The target is the 29-kDa galactose-binding lectin of Lumbricus terrestris, possibly a single domain of it: MKPKFFYIKSELNGKVLDIEGQNPAPGSKIITWDQKKGPTAVNQLWYTDQQGVIRSKLNDFAIDASHEQIETQPFDPNNPKRAWIVSGNTIAQLSDRDIVLDIIKSDKEAGAHICAWKQHGGPNQKFIIESE

The starting binder is a nanobody, numbered sequentially along its chain: QVQLVESGGGLVQAGASLRLSCAASGSIDSVELIYVGWYRQAPGKQRELVAAITIENGKANYADSVKGRFTISRDRAKNMVYLQMNSLKPEDTAVYYCNFGYIDDDEFKRSWGQGTQVTVSS

A model of the two together, with the target as the first chain:
Amino acid sequence: MKPKFFYIKSELNGKVLDIEGQNPAPGSKIITWDQKKGPTAVNQLWYTDQQGVIRSKLNDFAIDASHEQIETQPFDPNNPKRAWIVSGNTIAQLSDRDIVLDIIKSDKEAGAHICAWKQHGGPNQKFIIESE
Amino acid sequence: QVQLVESGGGLVQAGASLRLSCAASGSIDSVELIYVGWYRQAPGKQRELVAAITIENGKANYADSVKGRFTISRDRAKNMVYLQMNSLKPEDTAVYYCNFGYIDDDEFKRSWGQGTQVTVSS
């Protein structure tokens, strides 16, 4: 059975998590961008694996928060910075649910940068899961 | 579907060069390519991306471990993708897989070849 794909839409700016440039290489930036529809949206589509970890439809990579700006990297079960899950209206680190994805400086523009930050409940840390 | 067949692997000494080829066939002329690339998998390790060309902008991207030694290229007319591997090290020993990401019939799909073995002896 194929996984169910979804967008991760920011409550702050209505934009979705996007792998910049549709780049399948490790270290590709994940930014907010205007939502696309159709098959070219593959770099904005995600699914959860059997452990609930978010993976990209583009290449099965995980979200990595080793740097200030999040990026795609191969999933590594021994690296907690690569295990992110849907947790209510946040995207939380599997190993520490108080650490969530955060739109840096609450930037409402396309191309906004995203980091991992301590949960504070602001709209820049709130996301809606929208089915494809 | 797009079918991929790799060739050009073999056993070489450290410092040698090899050129891998990936021939695409099947529906290759009717799909919209998103990326083309090479992965490798060493024994006991996860499959890792080695090099890819993103079709939208034509840019080549490389794993850090191969930058400056490996070059990806494509021949669009022949539906071929190549990996030129120079200054090979024992650490490059792996099965190398060609991988294309593409849109076919309004659906994103990925195709993999069966792989070609590269073995670099010290």
């Amino acid at each position: 059975m194929k996984p169910k794909f979804f967008y991760i839409k920011s409550e702050l700016n209505g934009k979705v998590l996007d792998i910049e440039g549709q780049n399948p290489a490790p270290g590709s930036k994940i930014i907010t961008w205007d939502q696309k529809k159709g098959p070219t949206a593959v770099n904005q589509l995600w699914y959860t694996d059997q452990q609930g970890v978010i993976r990209s439809k583009l290449n099965d990579f995980a979200i990595d928060a080793s740097h200030e700006q999040i990026e795609t990297q191969p999933f590594d079960p021994n690296n907690p910075k690569r295990a992110w899950i849907v947790s209510g209206n946040t995207i939380a680190q599997l190993s520490d649910r108080d650490i969530v994805l955060d739109i840096i400086k609450s930037d409402k523009e396309a191309g906004a940068h995203i980091c991992a930050w301590k949960q504070h409940g602001g709209p820049n840390q709130k996301f809606i899961i929208e089915s494809e | 579907q797009v079918q991929l067949v790799e060739s050009g692997g073999g056993l070489v000494q450290a410092g040698a060069s090899l050129r891998l080829s990936c021939a695409a066939s099947g529906s290759i002329d009717s799909v919209e390519l998103i990326y083309v690339g090479w992965y490798r998998q060493a024994p006991g390790k996860q499959r890792e991306l080695v090099a890819a060309i993103t079709i939208e902008n034509g840019k080549a991207n490389y794993a850090d471990s191969v930058k400056g030694r490996f070059t990806i290229s494509r021949d669009r007319a022949k539906n071929m993708v190549y990996l030129q591997m120079n200054s090979l090290k024992p650490e490059d020993t792996a099965v190398y897989y060609c991988n294309f990401g593409y849109i076919d019939d309004d659906e994103f799909k990925r195709s993999w070849g069966q792989g070609t073995q590269v073995t670099v002896s010290s």

Every structure and binding effect described here is computed rather than measured.

## Mutant 1: N61G

The binder bearing N61G, in CDR2, is predicted to engage the target more tightly than the starting design does. The asparagine hydrogen-bonds to target N23 and rests against A25, while glycine only grazes A25. Among other shifts, binder T54 picks up a hydrogen bond to target N23, and framework L49 trades target A25 for F61. Removing the side chain may let its neighbours settle better. This mutant becomes the parent, the design on which further swaps are made.

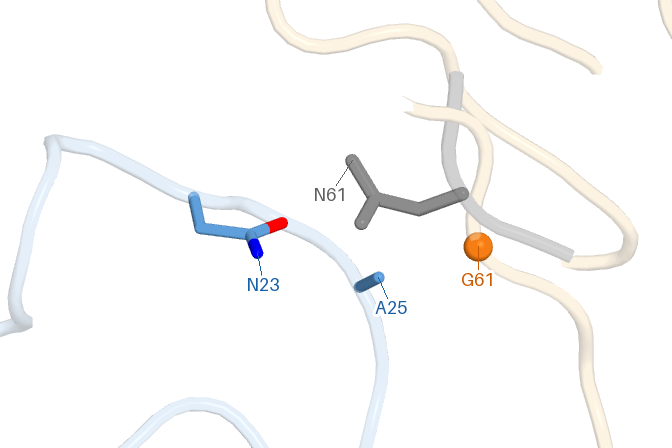
N61G beside target N23 and A25, with the old side chain in gray, the new one in orange and target residues in blue. In every panel, a dashed line is a polar contact in that particular model; some don't hold up in repeat predictions, and the text doesn't count them.

## Mutant 2: R110M

The R110M variant is predicted to bind far more weakly than the parent. In CDR3, the arginine lies against target N59 and forms a salt bridge with D60. Methionine is uncharged and only brushes target L58 and N59. The lost charge pair is one possible cause, but a greasy side chain may also simply suit this polar spot badly. The parent keeps R110.

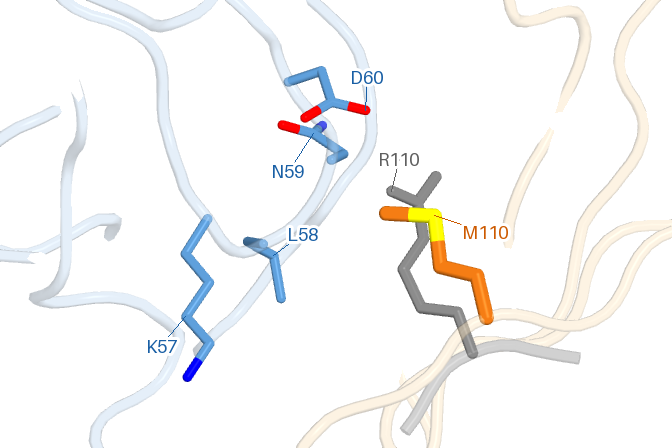
R110M with target K57, L58, N59 and D60.

## Mutant 3: E107L and R110G

Summary for E107L with R110G: a large predicted setback. In the parent, binder E107 only skims target P39, while R110 engages target N59 and D60. The mutant removes both CDR3 charges and cannot be placed reliably on the target, so there are no new contacts to inspect. Neither swap can be blamed individually, and neither is kept.

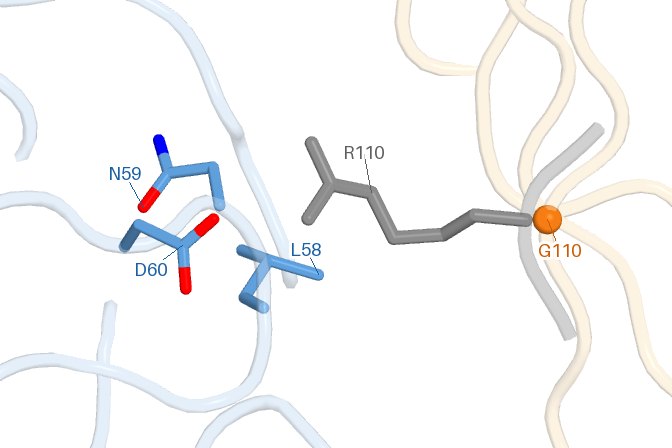
The R110G swap near target L58, N59 and D60.

## Mutant 4: I34L and Y35N

When I34L and Y35N are introduced into the parent's CDR1, modelled binding declines sharply. Binder Y35 spans target P24 and L58 and hydrogen-bonds to the L58 backbone, whereas the shorter asparagine reaches only P24. Leucine at 34 loosens the contact with target Q22, and binder R110 exchanges its salt bridge for a bond to the target's L58 backbone. Losing the ring's reach plausibly matters, though the swaps are not separated here. Both are dropped.

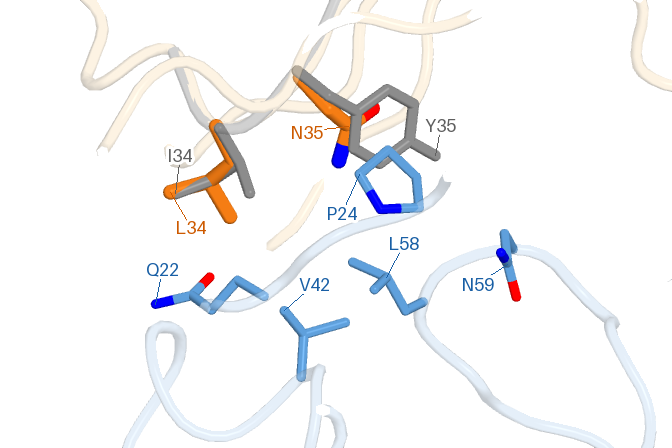
I34L and Y35N among target Q22, P24, V42, L58 and N59.

## Mutant 5: F108G

The F108G swap greatly reduces predicted affinity. The parent's CDR3 phenylalanine sits against target V42, and with glycine there no dependable bound arrangement emerges. Glycine removes a hydrophobic surface and makes the loop more flexible, either of which could contribute. The parent is unchanged.

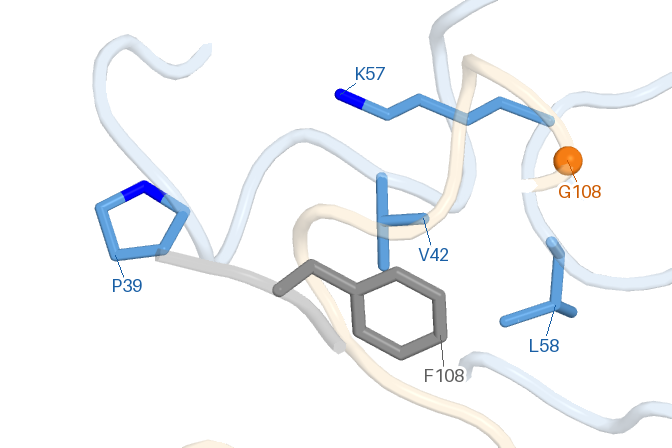
F108G laid onto the parent's pose, with target P39, V42, K57 and L58.

## Mutant 6: Y35V

Predicted binding verdict for Y35V: much worse. With position 35 changed on its own, the binder no longer finds a convincing position on the target. Valine is hydrophobic but short and branched, so it probably cannot bridge target P24 and L58 as tyrosine does. Y35 stays.

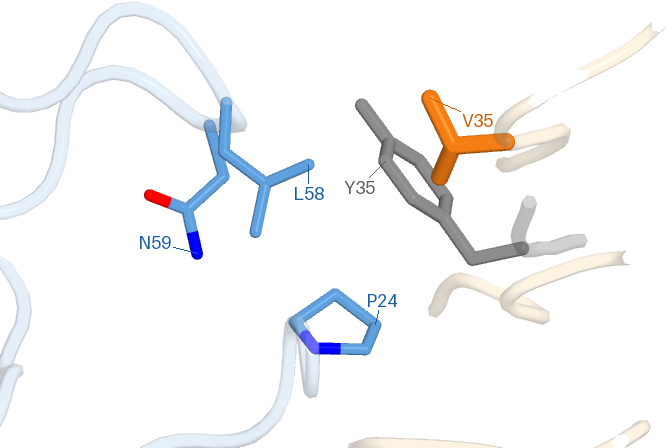
Y35V next to target P24, L58 and N59.

## Mutant 7: E56H

The binder bearing E56H is expected to engage the target far more tightly than the parent does. This CDR2 glutamate hardly reaches target G21 and Q22, whereas histidine nestles against G21 and hydrogen-bonds to its backbone. A glycine leaves the backbone accessible, which likely suits a flat ring with a polar nitrogen. Elsewhere, binder E107 regains a salt bridge to target K2 that the starting design has, and binder D106 eases off target P39. E56H joins N61G in the parent.

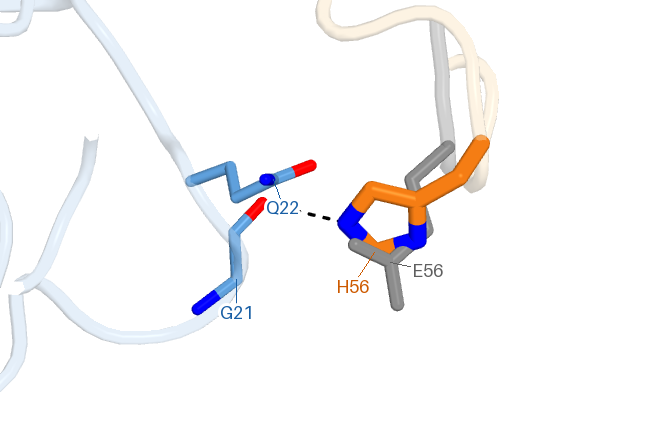
E56H alongside target G21 and Q22.

## Mutant 8: A52V and F108Y

The variant with A52V and F108Y is computed to bind about as strongly as the parent. Valine in CDR2 turns a glancing contact with target P24 into packing against P24 and A25. Tyrosine at 108 keeps phenylalanine's contacts with target V42 and L58, adds K57 and hydrogen-bonds to the L58 backbone. However, binder Y35 loses its own bond to that backbone, and binder I34 comes away from target Q22. The gains and losses may cancel, and the pair is not adopted.

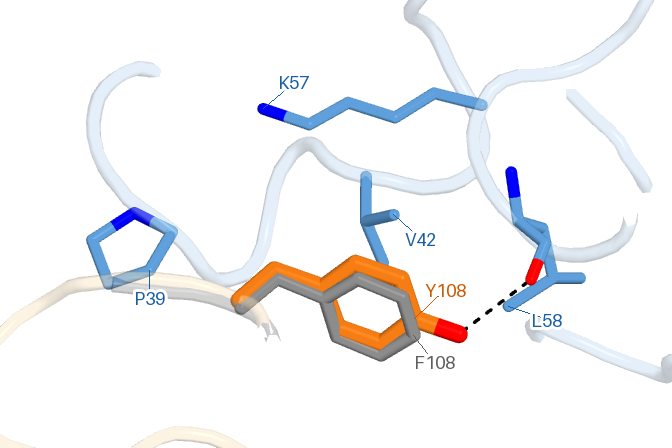
The F108Y swap with target P39, V42, K57 and L58.

## Mutant 9: G101A and F108Y

Summary for G101A with F108Y: a predicted improvement. Binder Y108 again covers target V42, K57 and L58 and takes over from binder Y35 in bonding to the L58 backbone, presumably through its added hydroxyl. Binder L49 also gains contact with target P24.

Position 101, also in CDR3, makes no lasting target contact as either glycine or alanine. Alanine might stiffen the loop, but neither swap is tested alone, so the credit belongs to the pair. Both enter the parent.

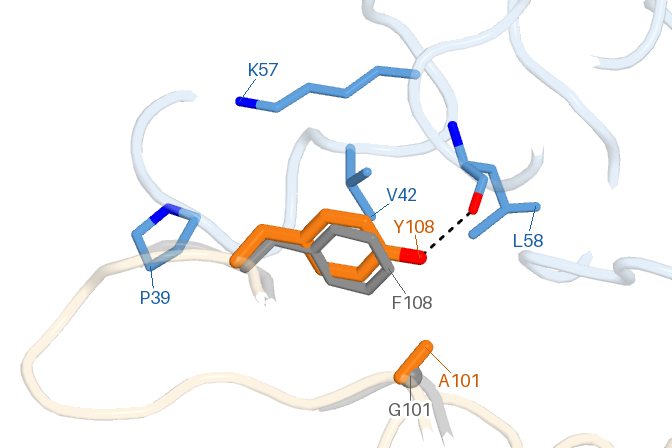
F108Y and G101A, shown with target P39, V42, K57 and L58.

## Mutant 10: Y108H

When Y108H goes into this new parent, predicted binding falls steeply. Histidine still meets target V42 and K57, but loses both the packing against L58 and the bond to its backbone. The smaller, more polar ring seems a poor partner for that leucine. The parent retains Y108.

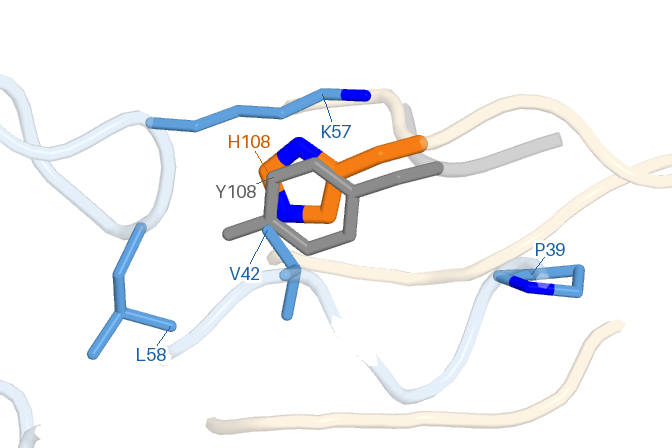
Y108H beside target P39, V42, K57 and L58.

## Mutant 11: Y35R

The Y35R swap severely lowers computed affinity. In this parent, Y35 lies against target P24 and L58 without its earlier hydrogen bond, and the arginine mutant yields no trustworthy complex. Arginine has ample length, but a flexible, charged chain is probably a poor substitute for a ring between two nonpolar residues. The swap is discarded.

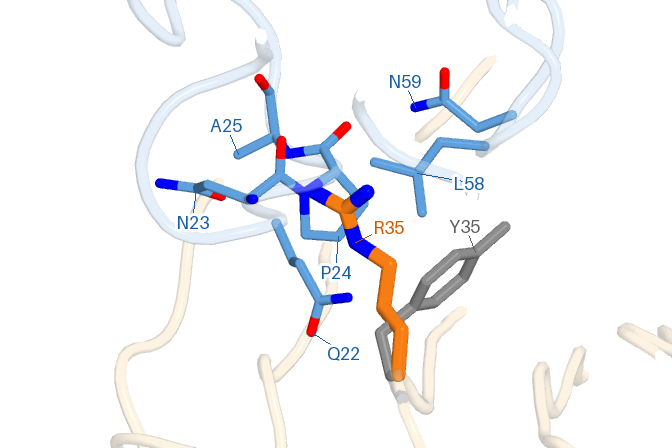
Y35R laid onto the parent's pose, with target Q22 through A25, L58 and N59.

## Mutant 12: Y108M

Modelled binding verdict for Y108M: worse. Methionine holds on to target L58 but gives up V42, K57 and the backbone hydrogen bond. Binder T54 and R110 find new bonds to the target backbone, while packing against target F61, T40 and N59 is lost. A slim hydrophobic chain apparently does only part of the broad ring's job, and the parent stands.

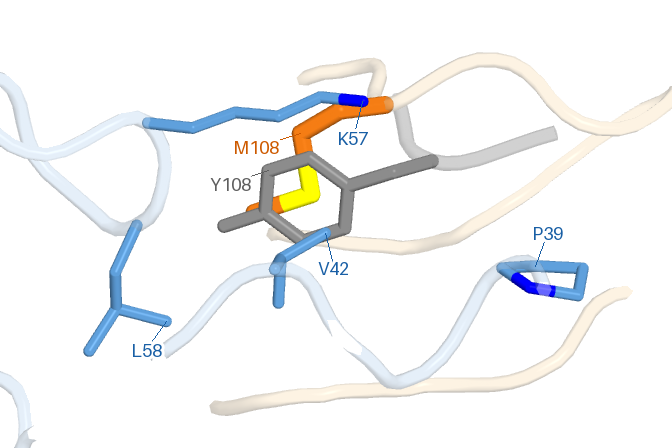
Y108M near target P39, V42, K57 and L58.

## Mutant 13: R110S

The binder bearing R110S is predicted to engage the target about as tightly as the parent does. Serine makes no persistent contact, so the packing with target N59 and the salt bridge to D60 both disappear, as does binder I103's contact with target T40.

The salt bridge therefore looks dispensable, at least in this parent. A small polar residue may be easier to accommodate than methionine, or the swaps adopted since mutant 2 may cushion the loss; the contacts do not settle it. R110 remains.

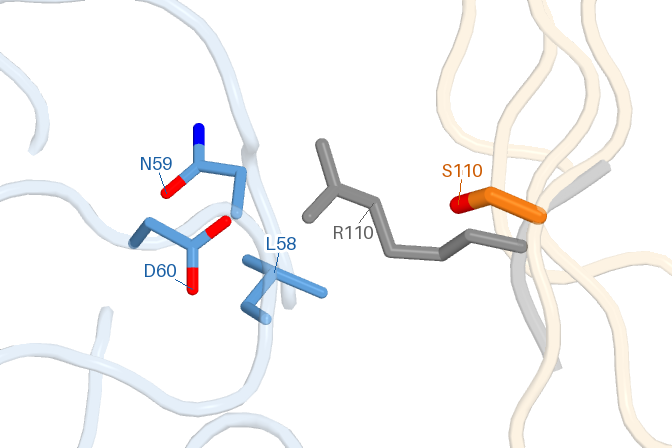
R110S with target L58, N59 and D60.

## Mutant 14: Y35P

The Y35P variant is expected to bind much less strongly than the parent. No well-defined complex is found. Proline lacks the reach to cover target P24 and L58 as tyrosine does, and it may also distort the binder's backbone. It is not carried forward.

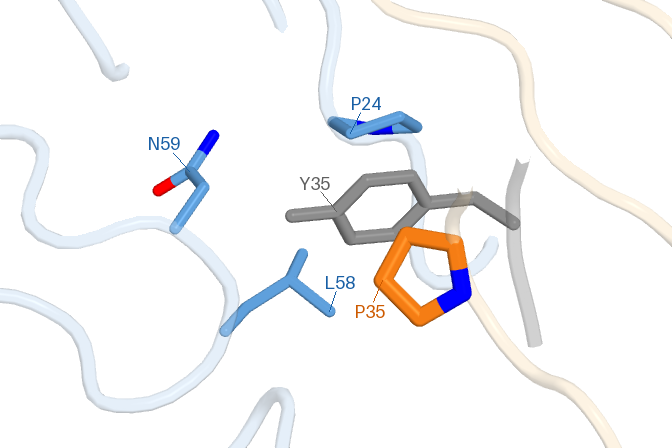
Y35P beside target P24, L58 and N59.

## Mutant 15: Y108V

Summary for Y108V: a major setback in predicted binding. Valine keeps only target V42, losing K57, L58 and the hydrogen bond. Binder R110 now bonds to the target's L58 backbone but leaves N59, and binder L49 leaves target F61. As with methionine, hydrophobicity without the ring's breadth appears insufficient. Y108 stays.

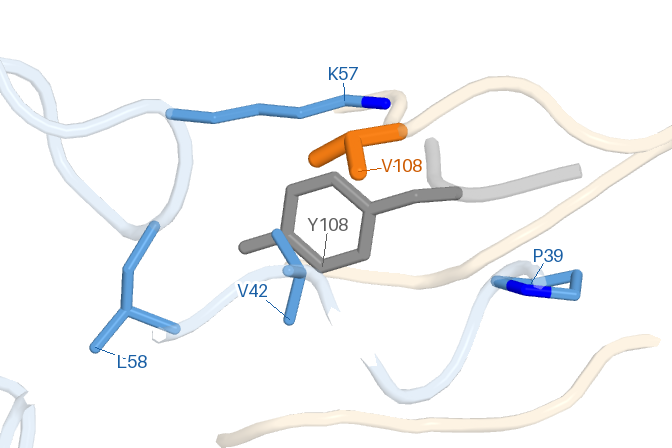
Y108V among target P39, V42, K57 and L58.

## Mutant 16: Y35A and D106T

When Y35A and D106T are introduced together, computed binding drops markedly. Alanine still touches target P24 but no longer reaches L58, and binder L49 shifts from target P24 to P26. CDR3 position 106 only skims target P39 before and after. Given the other results at 35, Y35A is the likelier cause, though this mutant does not isolate it. Neither swap is kept.

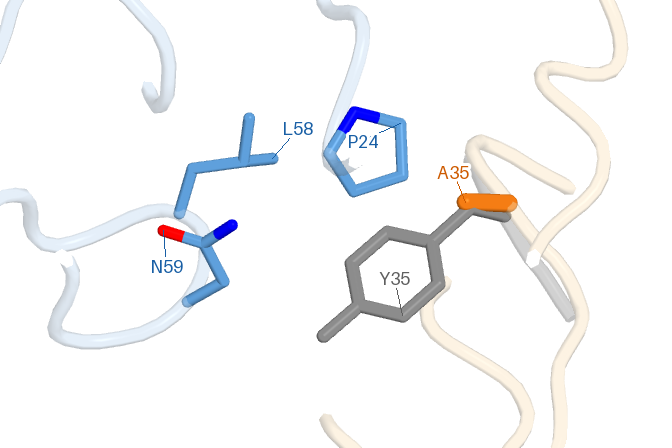
The Y35A swap with target P24, L58 and N59.

## Mutant 17: V31I and Y108V

The V31I and Y108V swaps together reduce predicted affinity. CDR1 position 31 has no stable target contact in either form, and valine at 108 now meets only target K57. The binder appears to shift: its E32, I34 and T54 gain contacts, while H56 loses target G21 and I103 loses target P39. The decline is milder than with Y108V alone, but no direct contact from binder I31 explains why. The parent is retained.

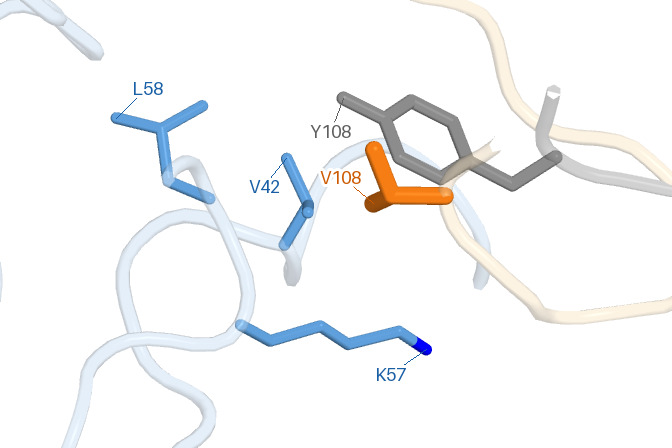
Y108V with the parent binder laid onto the mutant's pose, showing target V42, K57 and L58.

## Mutant 18: Y35W and Y108E

Predicted binding verdict for Y35W with Y108E: far worse. Both tyrosines that contact target L58 are replaced, and the binder has no reliable placement. Tryptophan may be too bulky at 35, and glutamate brings charge to the nonpolar target V42 and L58, but their effects cannot be separated. Both are dropped.

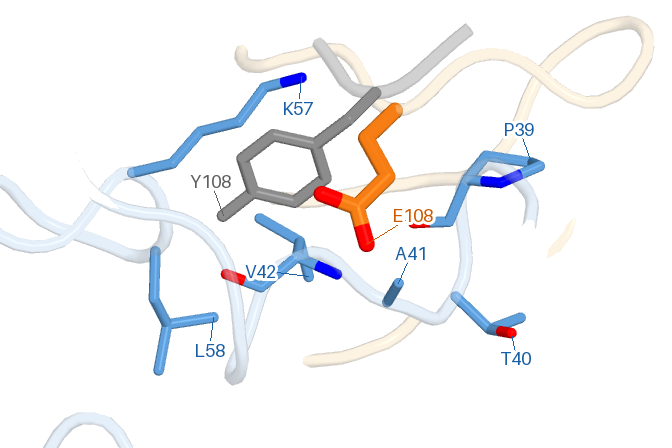
Y108E laid onto the parent's pose, with target P39 through V42, K57 and L58.

## The resulting design

The best design is mutant 9, which carries N61G, E56H, G101A and F108Y. It has a confidently modelled interface and is predicted to bind far better than the starting nanobody.

Its sequence: QVQLVESGGGLVQAGASLRLSCAASGSIDSVELIYVGWYRQAPGKQRELVAAITIHNGKAGYADSVKGRFTISRDRAKNMVYLQMNSLKPEDTAVYYCNFAYIDDDEYKRSWGQGTQVTVSS

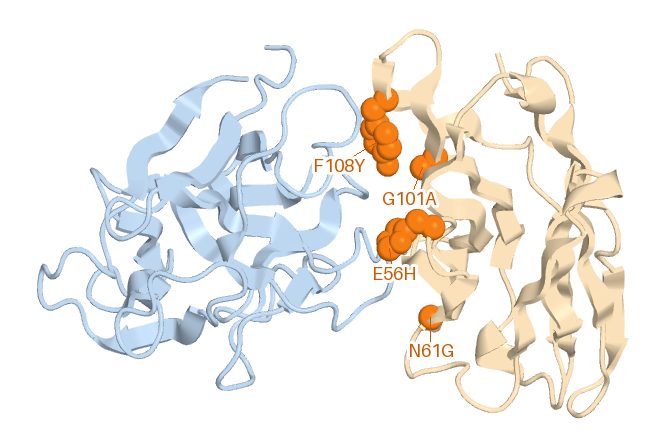
The whole final complex, with the target in pale blue, the binder in pale orange and the side chains that differ from the start as orange spheres.

## What this target wants

The predictions favor two aromatic binder side chains around target L58, at a site made mostly of loops. Binder Y35 spans target P24 and L58, while binder Y108 covers target V42, K57 and L58 and bonds to the L58 backbone. Every mutant that replaces either tyrosine fares worse. Phenylalanine is workable at 108, and the gain with tyrosine is seen only together with alanine at 101.

In CDR2, the predictions favor histidine at 56, against the backbone of target G21, and glycine over asparagine at 61. Hydrophobic binder residues complete the interface, L49 on target P24 and F61 and I103 on target P39 and T40, although neither is varied. Binder R110 pairs with target D60, yet serine does about as well in the final design.

The changes to avoid, on these predictions, are small, non-aromatic or charged residues at 35 and 108, histidine at 108, and methionine at 110, which is tested only in an earlier parent.